How can a binder grip a surface made mostly of loops, where oily side chains lie among polar groups and exposed backbone? Covering the former sheds water favorably, but burying the latter without a partner costs energy. This is the problem posed by our target, a thioredoxin family protein from the Terrabacteria group. Every structure and binding effect described here is a computational prediction, not a measurement.

Target: MDVLLLTQNDCGFCTQAKELLARLSGEYGFSVSTLDLNSTGGQALAMCGGVLFPPGIFLDGEPFSYGRPSERKLRREIERRLRSVQGDAHAIP

Starting binder: PSKEELRKEFLKLKKEFRKAMKKASKAKKKAVKRKYKEKGVKIYIKALNSGLANEMYGVAEDFAQEMDRRAQ

This is the structural model for those sequences.
Amino acid sequence: MDVLLLTQNDCGFCTQAKELLARLSGEYGFSVSTLDLNSTGGQALAMCGGVLFPPGIFLDGEPFSYGRPSERKLRREIERRLRSVQGDAHAIP
Amino acid sequence: PSKEELRKEFLKLKKEFRKAMKKASKAKKKAVKRKYKEKGVKIYIKALNSGLANEMYGVAEDFAQEMDRRAQ
Repeated sequence: MDVLLLTQNDCGFCTQAKELLARLSGEYGFSVSTLDLNSTGGQALAMCGGVLFPPGIFLDGEPFSYGRPSERKLRREIERRLRSVQGDAHAIP
Repeated sequence: PSKEELRKEFLKLKKEFRKAMKKASKAKKKAVKRKYKEKGVKIYIKALNSGLANEMYGVAEDFAQEMDRRAQ
């Protein structure tokens, strides 16, 4: 599973999201990359992913959330996706 | 664009969103929200390109709250 974090400078919630994802990455073993919202790629991703303001969180390229991060929602979704990959090899869209 | 102009753009968008939601049928409300989210993303990107993103964060968040008053 690949997680992408869309960030900007001087963004308190972006800092919180970075720290949360680093901790969860260590716990669940997924990869995390970051992309600056000010970059051309970051702006394009915000447009197509509906990220109104940072931080934007994408799970396997799919938009998951924007704005204030929620550990509870993120854990639930990460666990759901990882269980789906590990367990049955069936993916439900 | 100035920070005052960008703030006015978000406030105008908020007013237009309210009108559109009031006119929209139940079946169309989701599409209205998606349309106005896209408009909001464009304004925030304009703020970012002008070095004003951090100053616009609060008004963008206020607009998102108006748009997403489901969240409970």

This 72-residue minibinder, our first parent sequence, meets the target with its second and third helices.

## Tyr57 in helix 3

Binder Tyr57 rests against target Phe13, Phe53 and Pro54 and hydrogen-bonds to the Pro54 backbone. What happens when Y57F removes its hydroxyl?

Result: Predicted affinity decreases sharply. Phenylalanine keeps those neighbors and adds Cys11, but loses the hydrogen bond, which probably anchors the ring.

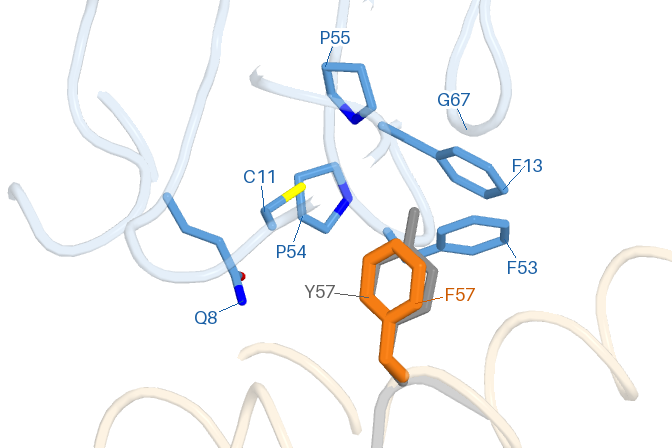
Y57F near target Phe13, Phe53 and Pro54, with the old side chain gray, the new one orange and target residues blue. Throughout, dashed lines are the polar contacts of just the one model drawn; only those that persist from model to model count as bonds in the text.

## Ile45 in helix 2

Binder Ile45 touches target Gln43 and Met47. Does moving its branch point, with I45L, matter?

Result: The candidate is a better predicted binder and becomes the parent sequence. Leucine also reaches target Leu37, likely covering more hydrophobic surface.

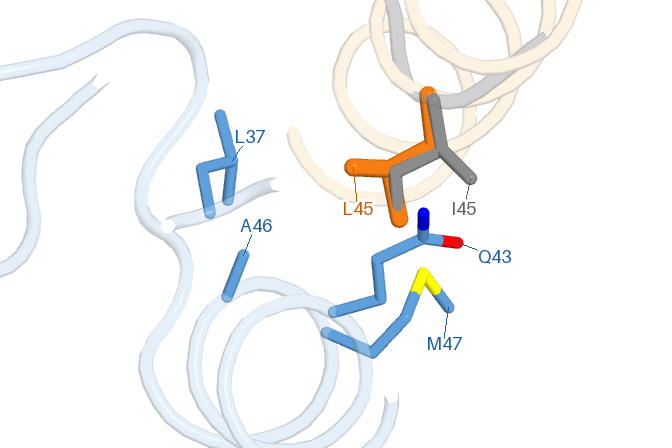
I45L with target Leu37, Gln43 and Met47.

## Val41 in helix 2

Binder Val41 sits against target Ala46, Met47, Gly50 and Leu52. What does the larger side chain of V41W do here?

Result: Predicted affinity decreases greatly, and no reliable pose emerges. The indole ring is probably too bulky.

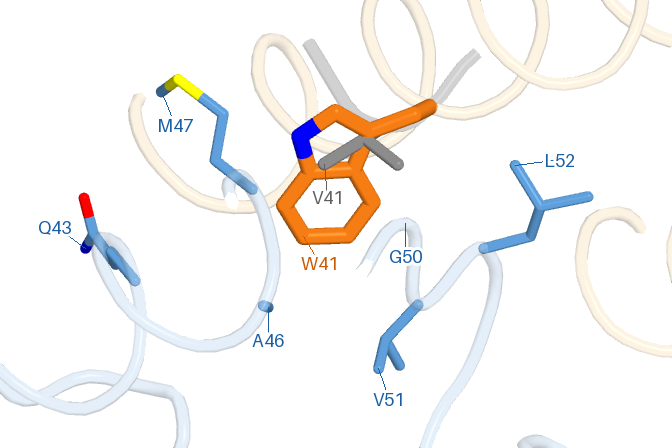
V41W with target Ala46, Met47, Gly50 and Leu52.

## Positions 37, 48, 53 and 61

Binder Lys37 contacts target Gly50 and Tyr66, Leu48 meets Leu37 and Asn38, Ala53 grazes Gln8, and Glu61 lies on Phe53. How do K37R, L48A, A53L and E61L fare together?

Result: This is a far poorer predicted binder. Its placement is uncertain, and we cannot single out a mutation.

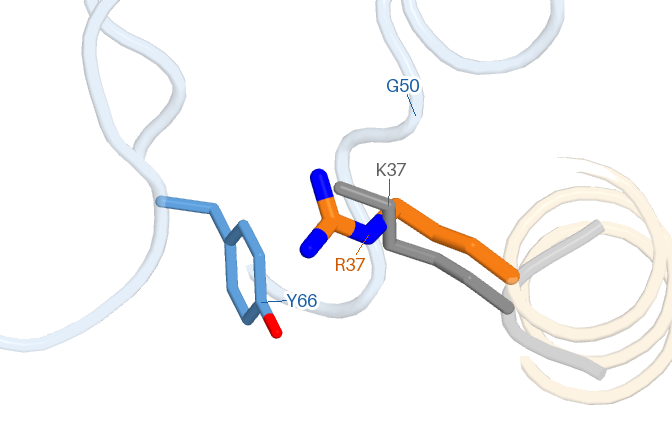
K37R with target Gly50 and Tyr66.

## Lys37 in helix 2

Binder Lys37 still lies along target Gly50 and Tyr66. What if K37D shortens it and reverses its charge?

Result: Predicted affinity increases, so Asp37 joins the parent sequence. It hydrogen-bonds to Tyr66, plausibly explaining the gain. Meanwhile binder Val41 trades target Leu52 for Val51, and binder Leu48 leaves target Asn38.

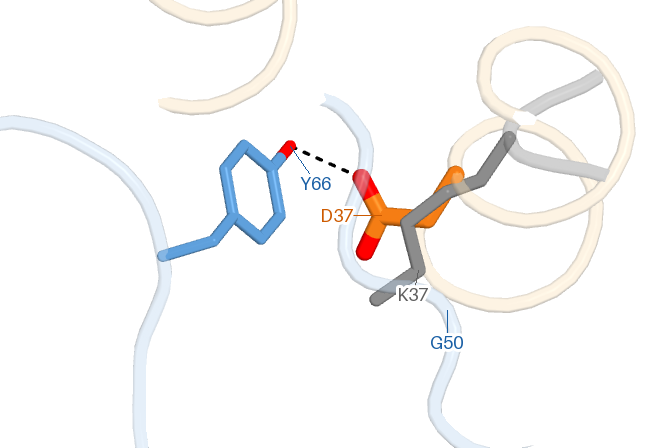
K37D with target Gly50 and Tyr66.

## Asp37 and proline

Binder Asp37 now touches and hydrogen-bonds to target Tyr66. What follows from D37P?

Result: We see a large decrease in predicted affinity. Proline only brushes target Leu52, loses the bond to Tyr66, and may distort the helix.

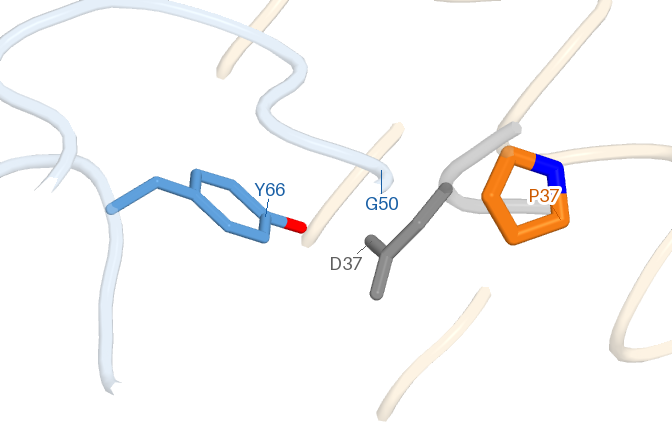
D37P with target Gly50 and Tyr66.

## Val41 and threonine

Binder Val41 currently contacts target Ala46, Met47, Gly50 and Val51. What does V41T, similar in shape but polar, change?

Result: Predicted affinity is essentially unchanged, and the parent sequence keeps valine. Threonine hydrogen-bonds to the Val51 backbone, perhaps just repaying the cost of taking its hydroxyl out of water.

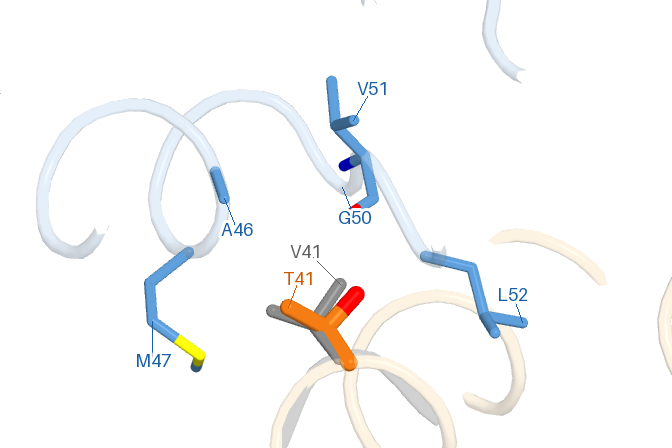
V41T with target Ala46, Met47, Gly50 and Val51.

## Tyr57 and tryptophan

Binder Tyr57 lies among target Cys11, Phe13, Phe53 and Pro54, bonded to the Pro54 backbone. How does Y57W compare?

Result: The candidate is a much poorer predicted binder. Tryptophan retains only Phe13 and Phe53, and binder Leu48 and Phe63 lose contacts too. The larger ring seemingly cannot reproduce tyrosine's fit or hydrogen bond.

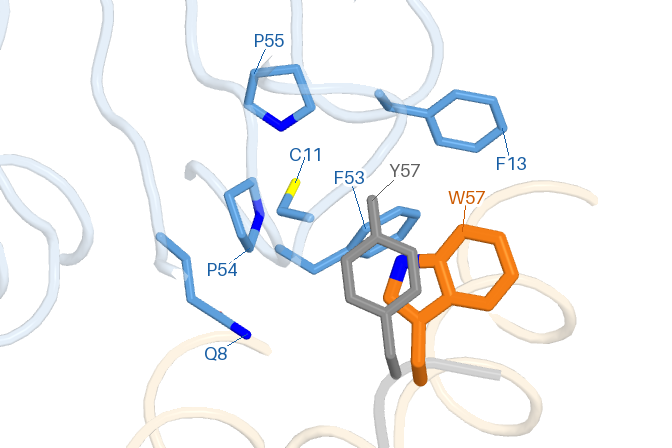
Y57W with target Cys11, Phe13, Phe53 and Pro54.

## Positions 48, 53, 57 and 61

Binder Leu48 touches target Leu37 and Gln43, Ala53 skims Gln8, and Tyr57 and Glu61 share Phe53. What comes of L48Q, A53D, Y57E and E61Q?

Result: Predicted affinity decreases steeply, with no dependable pose. Losing Tyr57 is a plausible cause, though the other mutations may contribute.

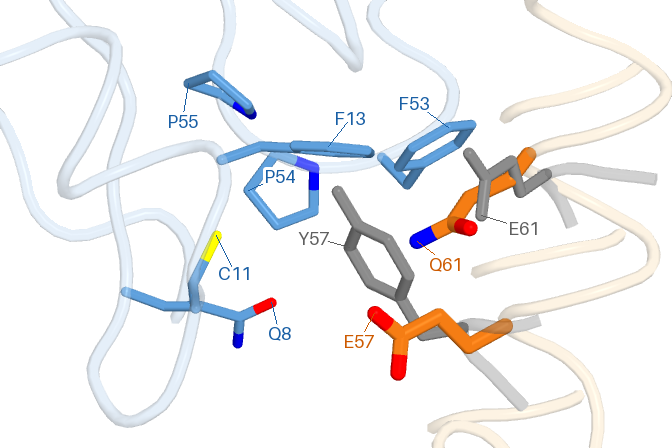
Y57E and E61Q with target Phe13, Phe53 and Pro54.

## Positions 45, 48, 57 and 63

Binder Leu45 and Leu48 share target Leu37, Tyr57 bonds to Pro54, and Phe63 meets Leu52. What about L45I, L48A, Y57Q and F63L?

Result: The combination is a poorer predicted binder. Leu63 keeps target Leu52, but Ile45 loses Leu37, and Ala48 and Gln57 make only glancing contact. Thinner packing probably contributes, although no mutation is isolated.

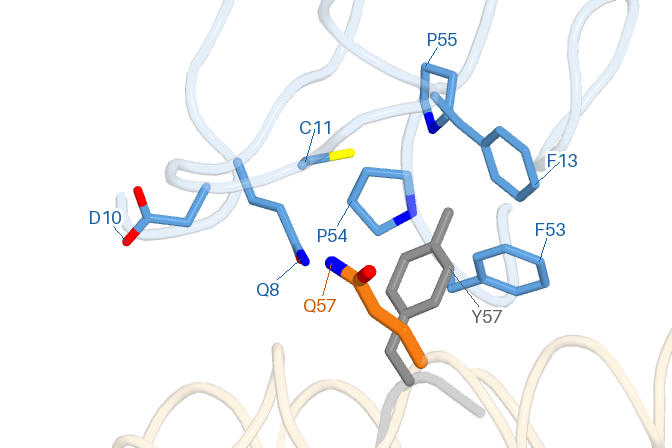
Y57Q with target Gln8, Asp10, Cys11 and Pro54.

## Positions 3, 38, 41 and 64

Binder Lys3 and Glu38 have no lasting target contact, Val41 lies against target Ala46, Met47, Gly50 and Val51, and Ala64 touches Phe53 and Tyr66. Where do K3E, E38K, V41T and A64G take us?

Result: Predicted affinity increases, and all four enter the parent sequence. Thr41 hydrogen-bonds to the target backbone at Val51 and Leu52, and binder Lys33 gains a bond to Tyr66. Lys38 and Gly64 make only faint contact, and Glu3 none that lasts. Since V41T alone made no difference, the gain likely involves its companions.

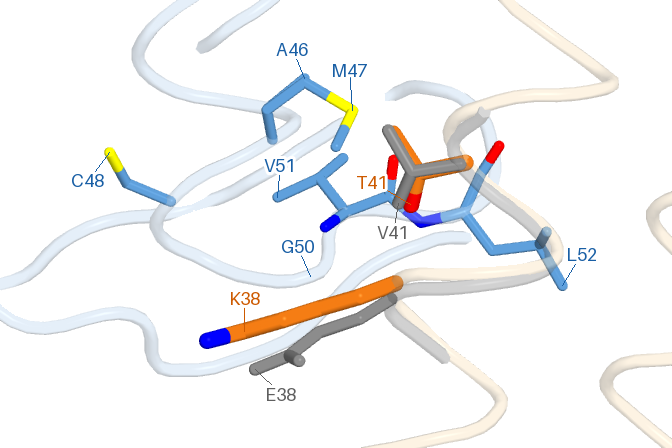
V41T and E38K with target Met47, Cys48, Val51 and Leu52.

## Tyr44 in helix 2

Binder Tyr44 hydrogen-bonds to target Gln8 and covers Leu37, Phe53 and Pro54. What is the effect of Y44H?

Result: Histidine makes a far poorer predicted binder. It keeps the Gln8 bond and Phe53 contact but loses Leu37 and Pro54, suggesting that the larger ring's coverage matters.

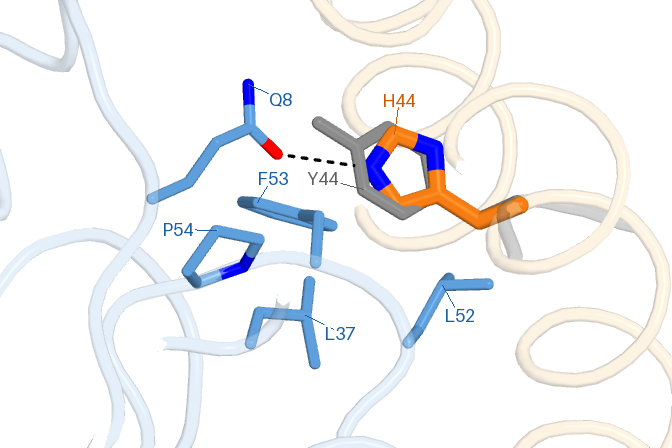
Y44H with target Gln8, Leu37, Phe53 and Pro54.

## Positions 37, 44, 48 and 53

Binder Asp37 bonds to target Tyr66, Tyr44 bonds to Gln8, Leu48 meets Leu37 and Asn38, and Ala53 grazes Gln8. How do D37T, Y44L, L48F and A53H act together?

Result: A large decrease in predicted affinity follows, and the pose is unresolved. Removing Tyr44 may contribute, but we cannot separate the effects.

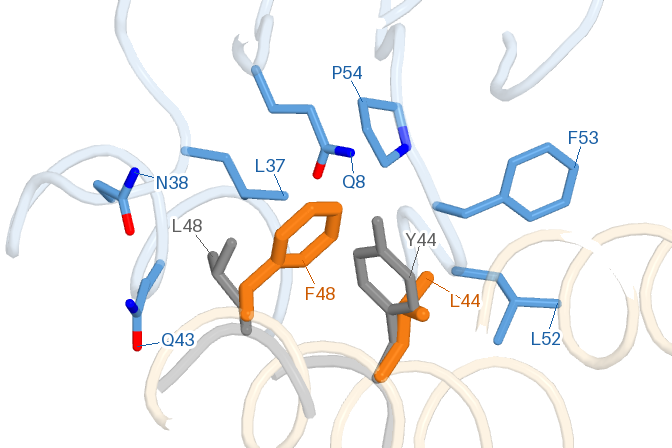
Y44L and L48F, overlaid on the earlier pose, with target Gln8, Leu37, Asn38 and Phe53.

## Tyr57 and arginine

Binder Tyr57 still sits by target Phe13 and Phe53, bonded to the Pro54 backbone. What does the long, charged side chain of Y57R do?

Result: Predicted affinity decreases drastically. The binder adopts a different pose, with Arg57 against target Thr40, perhaps because the aromatic patch suits a charge poorly.

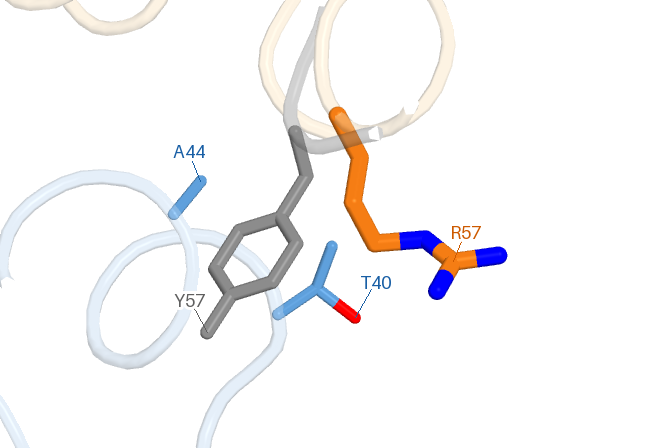
Y57R with target Thr40 and Ala44, the old binder overlaid on the new pose.

## Positions 41, 54, 61 and 64

Binder Thr41 bonds to the target backbone at Val51 and Leu52, and Glu61 touches Phe53. Asn54 skims target Gln8, Asn9 and Asp10, while Gly64 skims Leu52 and Tyr66. What happens with T41S, N54H, E61Q and G64M?

Result: This candidate is a much poorer predicted binder. Without a trustworthy pose, contacts cannot tell us why.

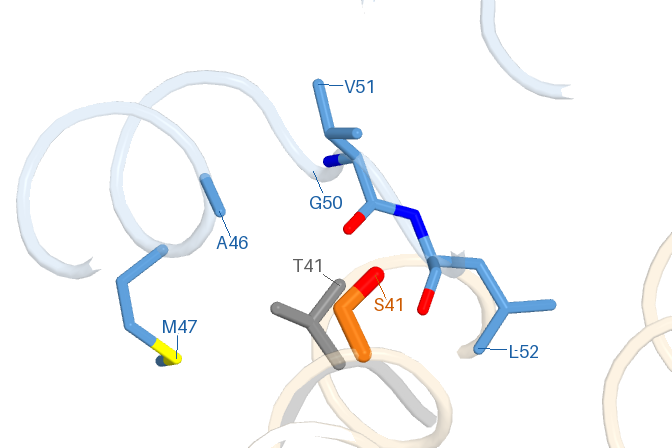
T41S, overlaid on the earlier pose, with target Met47, Val51 and Leu52.

## Asp37 and serine

Binder Asp37 touches target Gly50 and hydrogen-bonds to Tyr66. How does the neutral hydroxyl of D37S compare?

Result: Predicted affinity decreases. Serine bonds to Tyr66 and the Gly50 backbone, but binder Lys33 loses its bond to Tyr66. Aspartate's charge may help position that lysine.

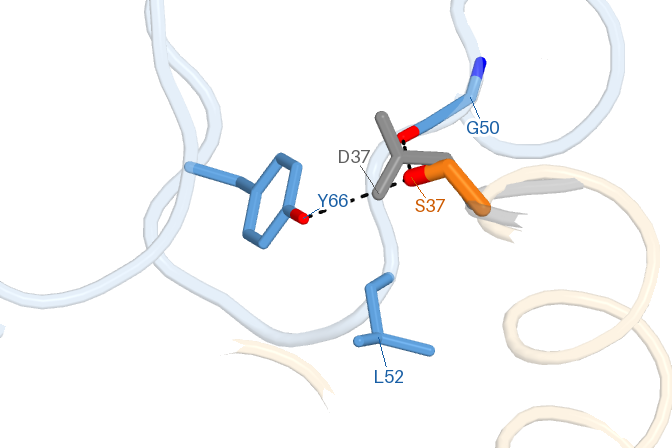
D37S with target Gly50, Leu52 and Tyr66.

## What this target wants

The best design carries K3E, K37D, E38K, V41T, I45L and A64G. It is a far better predicted binder than the start, with a confidently modelled interface.

Final binder: PSEEELRKEFLKLKKEFRKAMKKASKAKKKAVKRKYDKKGTKIYLKALNSGLANEMYGVAEDFGQEMDRRAQ

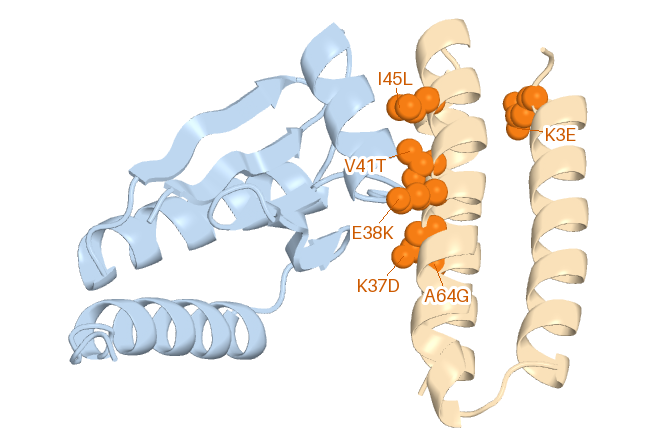
The final complex, with the target pale blue, the binder pale orange and side chains that differ from the start as orange spheres.

The predictions favor tyrosines at binder positions 44 and 57, each combining a ring against target Phe53 and Pro54 with a hydrogen bond, to Gln8 and the Pro54 backbone respectively. They favor leucine at 45, reaching target Leu37 and Met47, and aspartate at 37, sharing target Tyr66 with binder Lys33. Position 41 suits a compact valine or threonine. Binder Leu48 and Glu61 also line the interface, but were changed only in groups, so their needs remain uncertain.

The predictions argue against replacing either tyrosine, adding bulk at 41, or placing proline or serine at 37.